Target, the IIA subunit of a PTS glucose transporter from Bacillota: MLNFFNKKIDKNLYAPVSGHCVSLESVNDPVFSSKMMGDGFAIKPQETIISAPCDGTISMIFDTKHAFGIKAKDGKEILVHIGIDTVNLKGQGFEAMKSVNEKVKVGDPVVKVDLALIEKTHDSTVMVVVTNGDDASGEKRLDQEVESKDLIMSFK

Starting binder, a nanobody: QVQLVESGGGLVQPGGSLRLSCAASGFTVNDYHMYWVRQAPGKGPEWLSHMFPGTDYTKYTDSVKGRFTISRDNAKNTLYLQMNSLKPDDTAVYYCVAAEPQEPDQLYWGQGTQVTVSS

Here is the predicted structure of the unmutated complex.
């Protein structure tokens, strides 16, 4: 592959929301913390717009809008899951801002959340995972405050 | 009603093999997230493997990678765990666990089956 072509395909994952970025292993949800859904990162959110963490196409928006999937341009399948057990809110506090098959770029709004409502009864931690691959993760920006669209996770 | 029934556990010598089965009812295994989890005496649960819904894509924890194989038979609505090169450290209760495709962290557990690796 030519060098200029490789530079045009961004494989990185970016923060979908401003907040405190933590390791997946620290999340209080064993399906995610065991990485059975894939490697990634988590953010304890401080803002109400959950944005696309990569360029791609919306492949799925869950019925209750608490999670969405993106097919990235490099072929990765990315799941963004908003909160823990938040399906039990039955869609309360979640508003889709995109539709399945829409193209997105890093930072494009996908779901608007009502953090105050969610946090009354649930952990609002946002998890970003790559579900289809064994690619070795590169460096991650963990255990620090990040802003939406900050680079968080690279791949080798 | 979602139900998961594990079978195929037992006593096996080190280096041996065993195949666990998980018969599912109340849902289609191909449509659900399917996991194997084990718990050894005095230890916390260890998540071993995941079979993704609708695909043959799988994940394994490092301690079993290359020795254990998760699979499903959609005609029998059954999940399997083929365990090869068994070690005493593999002694545990093994659980089949399922989750709806849009609820990967909302879990249904089987009752478990005992595997004992001992000479």
């Amino acid at each position: 592959m030519l060098n200029f072509f490789n530079k045009k395909i961004d494989k990185n994952l970016y923060a979908p929301v401003s907040g405190h970025c933590v390791s997946l292993e620290s999340v209080n949800d064993p399906v995610f913390s065991s990485k059975m859904m894939g490697d990634g990162f988590a953010i304890k959110p401080q803002e109400t717009i959950i944005s696309a963490p990569c360029d791609g196409t919306i492949s799925m928006i869950f019925d209750t809008k608490h999670a969405f999937g993106i097919k990235a341009k490099d072929g990765k399948e990315i799941l963004v899951h908003i909160g823990i057990d938040t399906v039990n809110l039955k869609g309360q506090g979640f508003e889709a801002m995109k539709s399945v098959n829409e193209k997105v770029k890093v930072g494009d709004p996908v779901v608007k959340v009502d953090l105050a409502l969610i946090e009354k009864t649930h952990d609002s931690t946002v998890m970003v995972v790559v579900t289809n691959g064994d690619d070795a993760s590169g460096e991650k920006r963990l255990d620090q405050e990040v802003e939406s669209k900050d680079l968080i996770m690279s791949f080798k | 009603q979602v139900q998961l029934v594990e079978s195929g556990g037992g006593l096996v010598q080190p280096g041996g093999s065993l195949r666990l089965s998980c018969a599912a009812s109340g849902f289609t295994v191909n449509d659900y997230h399917m996991y194997w989890v084990r718990q050894a005496p005095g230890k916390g649960p260890e998540w071993l493997s995941h079979m993704f819904p609708g695909t043959d894509y799988t994940k394994y924890t490092d301690s079993v990678k290359g020795r254990f194989t998760i699979s499903r038979d959609n005609a029998k609505n059954t999940l399997y765990l083929q365990m090869n090169s068994l070690k005493p450290d593999d002694t545990a209760v093994y659980y089949c666990v399922a989750a709806e495709p849009q609820e990967p962290d909302q879990l249904y557990w089987g009752q478990g089956t005992q595997v004992t690796v001992s000479s």

The site included the target's helical Pro30, Val31 and Phe32, the loop methionines Met36 and Met37, and further loops around Phe62, Asp85 and Thr131. The nanobody met it with all three CDRs and its framework Trp47. Residues are numbered sequentially along each chain, not by an antibody scheme. Every structure and binding effect described here was computed, and none was measured.

Each trial made one or two swaps in the parent sequence, meaning the best design up to that point.

## Trial 1: Q102V

The predicted interaction between the target and the Q102V variant suffered badly. In CDR3, Gln102 had rested against target Phe62 and hydrogen-bonded to the backbone of target Asp63. Valine is shorter and its side chain cannot make that bond, a plausible cause, although the variant could not be placed reliably on the target. The swap was dropped.

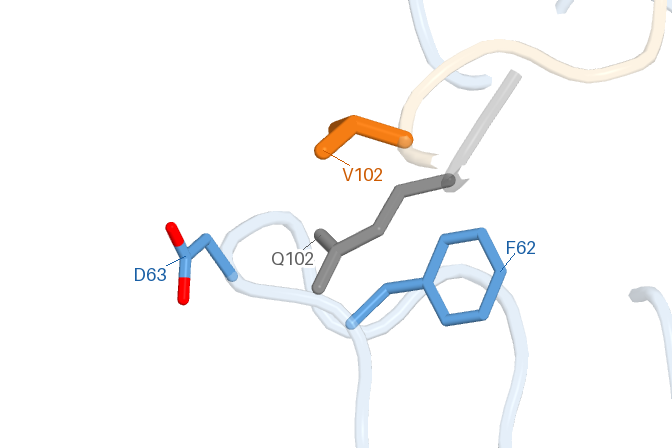
Q102V beside target Phe62 and Asp63, with the old side chain gray, the new one orange and target residues blue. Only one of the repeated predictions is pictured each time, with dashes for its possible hydrogen bonds; the text follows the consensus of the predictions, so the two can differ.

## Trial 2: Y35T

The binder was altered by Y35T, and its modelled grip was greatly loosened. Tyr35, in CDR1, had lain against target Val31 and Met36. With threonine, no dependable binding arrangement emerged. The small side chain probably could not cover this nonpolar patch as the ring had, and the parent kept tyrosine.

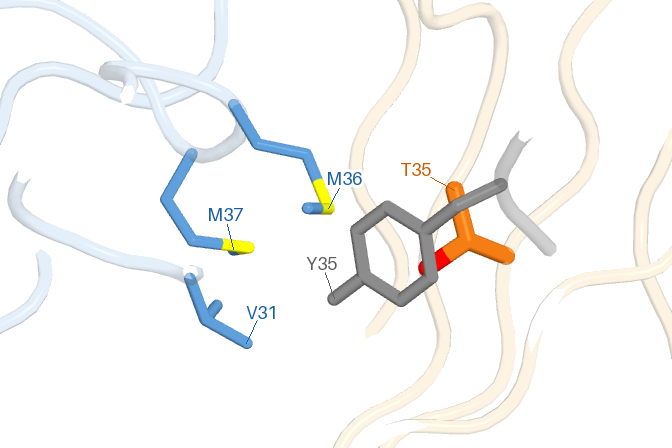
Y35T with target Val31, Met36 and Met37.

## Trial 3: Q102E

Relative to the parent sequence, Q102E was predicted to bind worse. Glutamate has nearly the shape of glutamine, and it kept both the contact with target Phe62 and the backbone hydrogen bond to target Asp63. However, it also put a negative charge near that aspartate, so repulsion was the likely cost. Gln102 stayed.

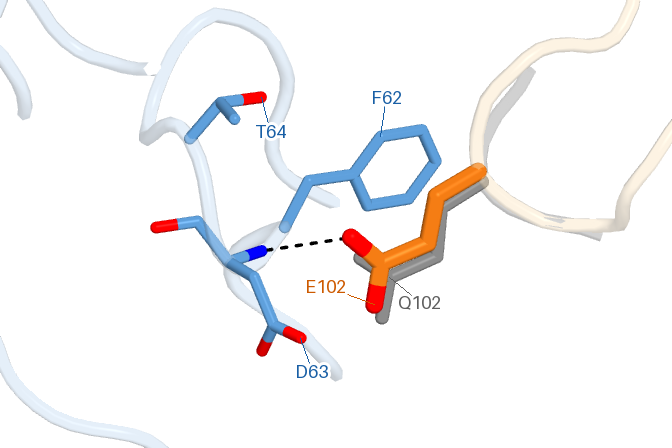
Q102E with target Phe62, Asp63 and Thr64.

## Trial 4: D105T

For the D105T variant, the computed affinity improved. Asp105, in CDR3, had touched target Asp29, Val31 and Phe32 while holding its charge close to target Asp29 and Asp85. Threonine kept the same packing without the charge, which probably relieved repulsion.

Its neighbours shifted too. Binder Glu103 gained hydrogen bonds to target His66 and His81, while binder Gln106 let go of target Asp85 and Val87, and binder Leu107 eased away from target Val31. D105T entered the parent sequence.

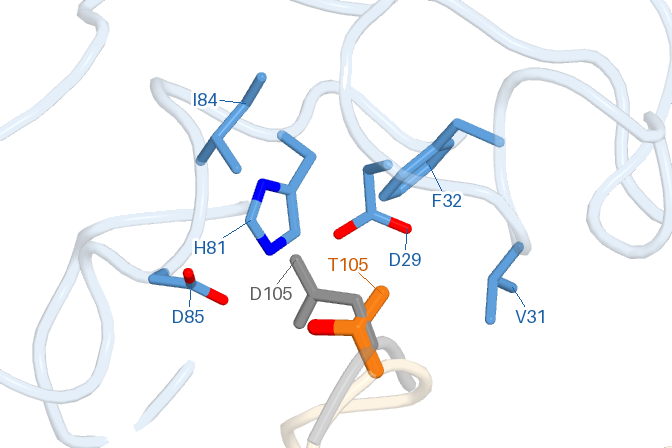
D105T among target Asp29, Val31, Phe32 and Asp85.

## Trial 5: Y35W

Put simply, Y35W was predicted to make the binder stick far less tightly. Tryptophan still met target Val31 and Met36, as tyrosine had. Despite a few gains elsewhere, binder Trp47 lost target Met36, and binder Glu103 lost its hydrogen bonds to the target histidines. The larger ring may have disturbed how the whole nanobody sat, and it was not kept.

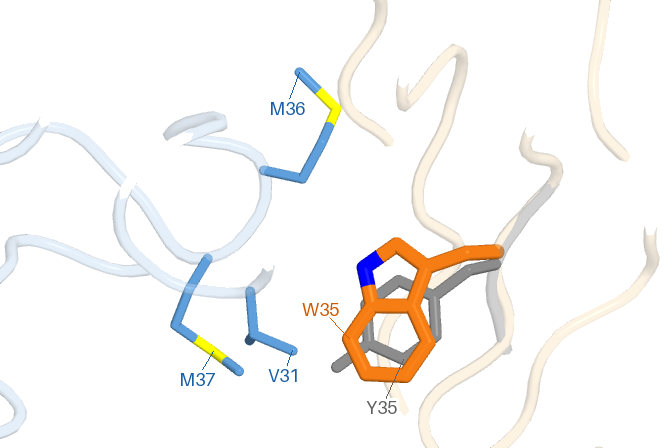
Y35W against target Val31, Met36 and Met37.

## Trial 6: Y35G/F52M

What Y35G/F52M did was sharply reduce predicted binding. It removed two binder rings at once: Tyr35 from target Val31 and Met36, and CDR2's Phe52 from target Met37 and Thr131. The modelled complex was too uncertain to read. Losing tyrosine might have been enough, given the earlier trials, but neither swap was tested alone. Both were discarded.

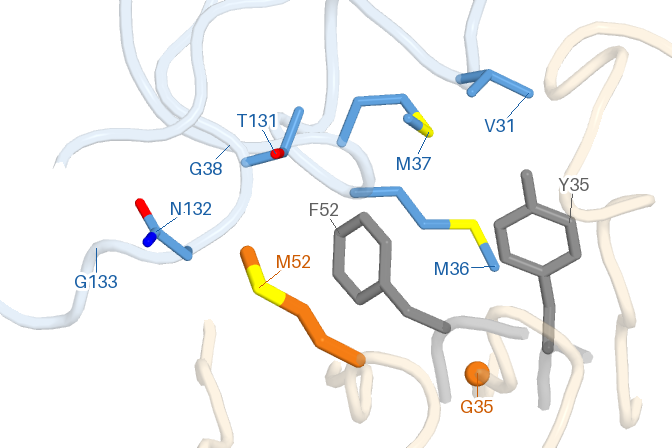
Y35G/F52M with target Val31, Met36, Met37 and Thr131.

## Trial 7: F52W/L107V

The computed interaction between the target and the F52W/L107V variant suffered. Binder Trp52 kept phenylalanine's contacts with target Met37 and Thr131. In CDR3, Leu107 had only grazed target Val31, and valine made no lasting contact. Binder His33 lost target Met37, although binder Lys59 gained it. These small changes did not clearly explain the decline, and the parent was unchanged.

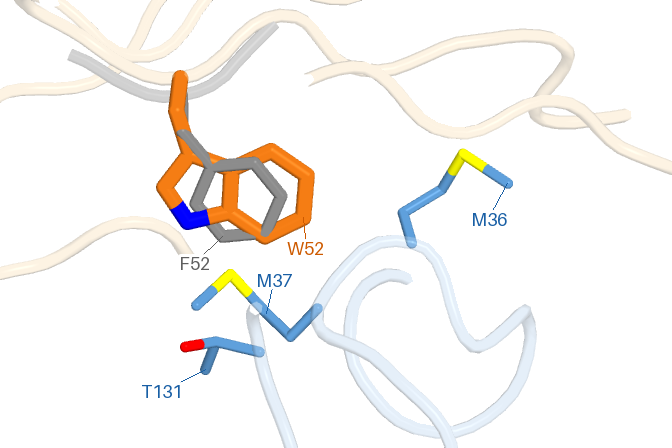
The F52W swap near target Met36, Met37 and Thr131.

## Trial 8: Q102E/P104I

The binder was altered by Q102E/P104I, and its predicted grip stayed about as it was. Glu102 again kept glutamine's contacts while bringing like charge near target Asp63. CDR3's Pro104 had touched only target Met37, whereas isoleucine also reached target Phe32 and His81. Meanwhile, binder Glu103 lost hold of both target histidines.

Since Q102E alone had hurt an earlier parent, the added nonpolar packing may have offset a charge penalty, but P104I was never isolated. Neither swap was carried forward.

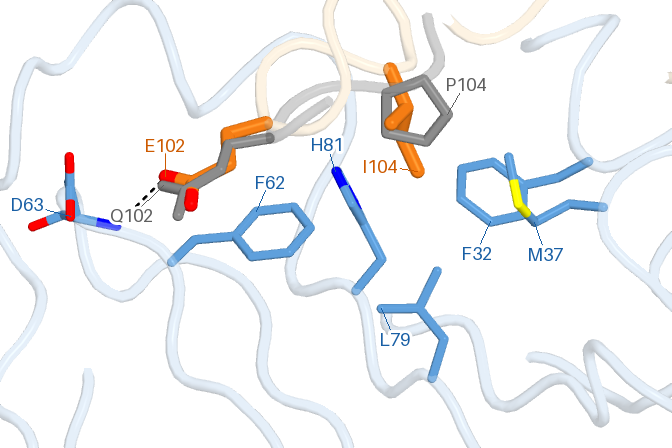
Q102E/P104I with target Phe32, Met37, Phe62, Asp63 and His81.

## Trial 9: Y35V/P104A

Relative to the parent sequence, Y35V/P104A was expected to bind far worse. Both swaps shrank binder side chains that had covered nonpolar surface, Tyr35 on target Val31 and Met36, and Pro104 on target Met37. No trustworthy placement was found. The missing ring was a likely cause, though replacing proline could also have made CDR3 floppier. The pair was set aside.

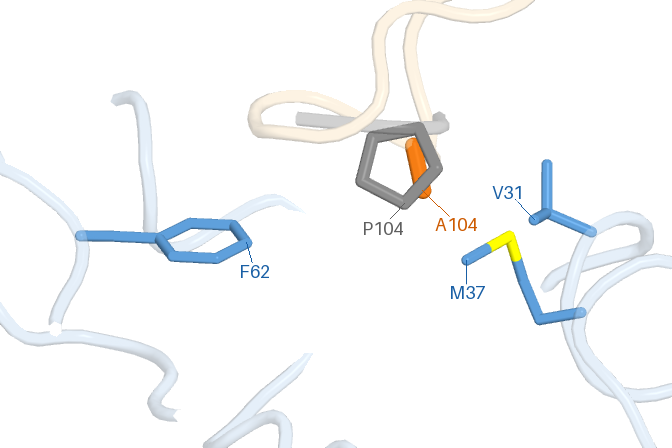
The P104A swap near target Val31, Met37 and Phe62.

## Trial 10: N30R/E103A

For the N30R/E103A variant, the predicted affinity improved. Binder position 30, in CDR1, had no consistent target contact as either asparagine or arginine. In CDR3, Ala103 gave up glutamate's hydrogen bonds to target His66 and His81 but still touched target Val87. Binder Gln106 regained that valine, and binder Lys59 settled against target Gly38 and Thr131.

Both swaps made the binder more positive, which may have suited a site bearing several acids. Hydrogen bonds also do not always repay the cost of stripping water from a carboxylate. The credit could not be divided, and both swaps joined the parent sequence.

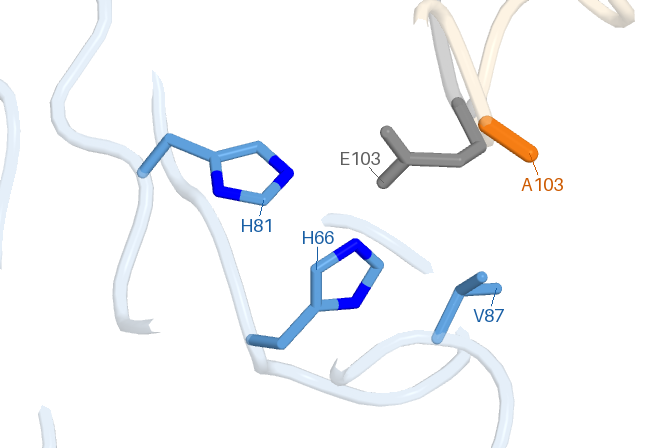
The E103A swap with target His66, His81 and Val87.

## Trial 11: P104W

Put simply, P104W made the modelled binder stick much less tightly. Tryptophan kept proline's contact with target Met37 and added target Phe32, Phe62, Leu79 and His81. However, binder Thr105 lost target Val31 and Phe32, and binder Gln106 lost target Val87. The bulky ring seemed to win its contacts by displacing the adjoining loop. Proline stayed.

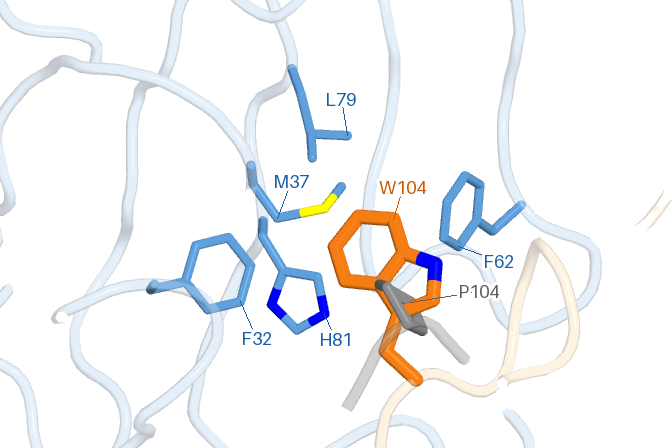
P104W among target Phe32, Met37, Phe62, Leu79 and His81.

## Trial 12: Y35G/K59Y

What Y35G/K59Y did was greatly reduce computed binding. Glycine made none of Tyr35's contacts with the target. In CDR2, Lys59 had lain along target Met36, Gly38 and Thr131, hydrogen-bonded to the backbone of target Gly133 and formed a salt bridge with target Asp135. Tyrosine there merely touched target Lys35 and Met36, and binder Tyr57 lost its bond to target Glu77. Either swap could have done the damage, and neither was kept.

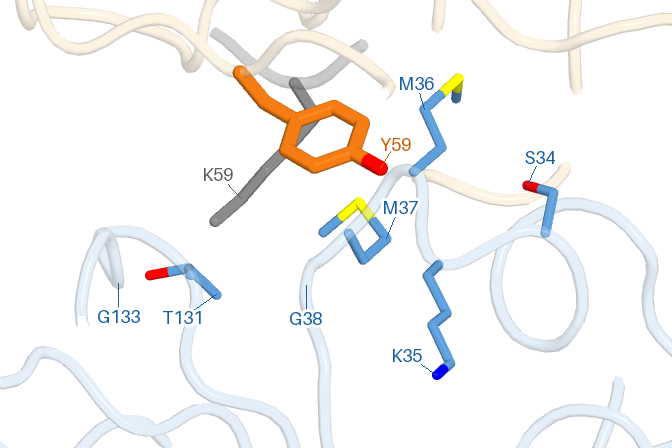
The K59Y swap with target Lys35, Met36, Gly38, Thr131 and Gly133.

## Trial 13: K59Q/T105S

The predicted interaction between the target and the K59Q/T105S variant suffered severely. Neutral glutamine could not replace binder Lys59's salt bridge to target Asp135. Serine lacked the methyl group of binder Thr105, a residue that had fitted against target Asp29, Val31 and Phe32. Both explanations remained inferences, because the variant gave no reliable complex. The parent stood.

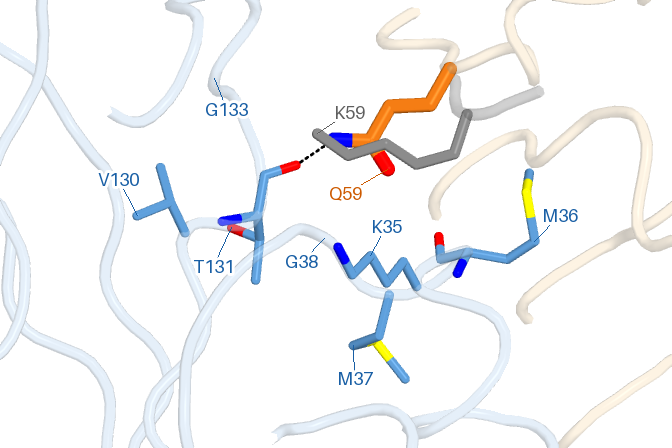
The K59Q swap near target Met36, Gly38, Thr131 and Gly133.

## Trial 14: L107S

The binder was altered by L107S, and its computed grip remained much the same. Leucine had only brushed target Val31, and serine found no stable partner, while binder His50 lost contact with target Met37. Tolerance of a small polar residue suggested that position 107 contributed little here. The parent retained leucine.

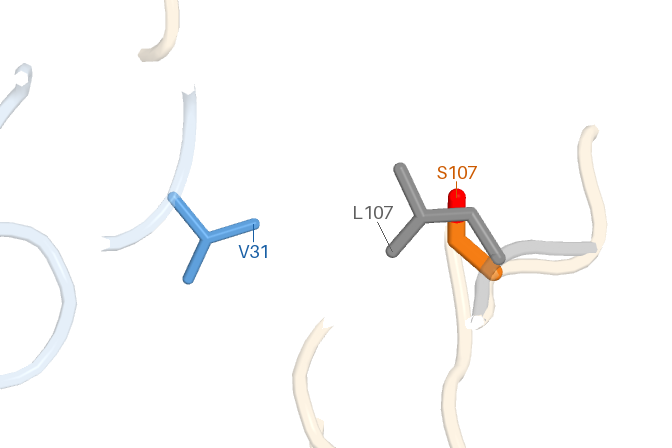
L107S beside target Val31.

## Trial 15: F52W

Relative to the parent sequence, F52W was predicted to bind about the same. Either ring covered target Met37 and Thr131. Binder Thr105 gained hydrogen bonds to target Asp85 while binder Tyr57 lost target Glu77, perhaps an even trade. This cast some suspicion on L107V in trial 7, but the parent had since changed and serine had been tolerated at 107, so that decline stayed unexplained. F52W was not adopted.

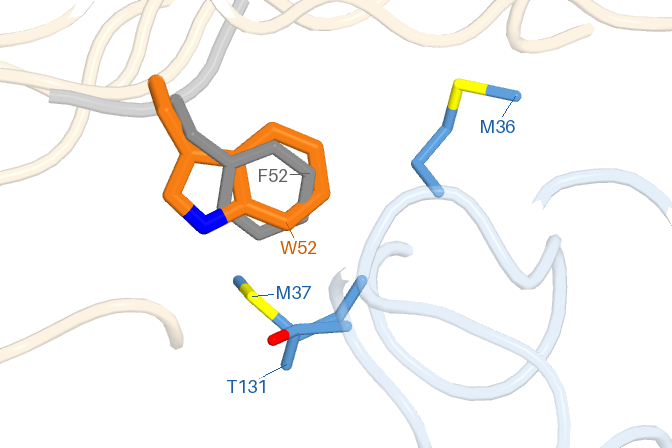
F52W with target Met36, Met37 and Thr131.

## The resulting design

The best design carried N30R/E103A/D105T. It was predicted to bind far better than the start, with a confidently modelled interface.

Its sequence: QVQLVESGGGLVQPGGSLRLSCAASGFTVRDYHMYWVRQAPGKGPEWLSHMFPGTDYTKYTDSVKGRFTISRDNAKNTLYLQMNSLKPDDTAVYYCVAAEPQAPTQLYWGQGTQVTVSS

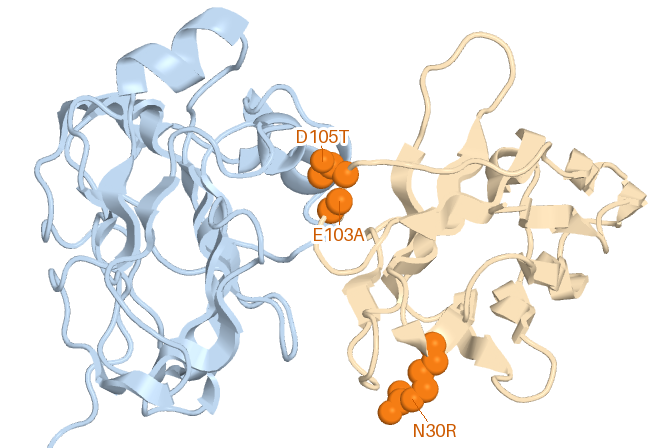
The whole final complex, with the target pale blue, the binder pale orange and the side chains changed by N30R/E103A/D105T as orange spheres.

## What the target wanted

The predictions favored a cluster of binder rings, His33, Tyr35, Trp47, His50 and Phe52, over target Val31, Met36 and Met37. Every variant lacking Tyr35 fared far worse, whether its replacement was smaller or larger, while position 52 accepted tryptophan as a single swap. The other three rings went untested. The models also appeared to favor lysine at binder position 59, within reach of target Asp135, although it was only ever changed alongside another residue.

In CDR3, the predictions favored neutral side chains of modest size: glutamine at 102 for the backbone of target Asp63, alanine at 103 (tested only with Arg30) against target Val87, proline or possibly isoleucine at 104 on target Met37, and threonine at 105 against target Val31 and Phe32. They argued against replacing Tyr35, crowding position 104 with tryptophan, and placing acids at 102 or 105 beside the target's aspartates.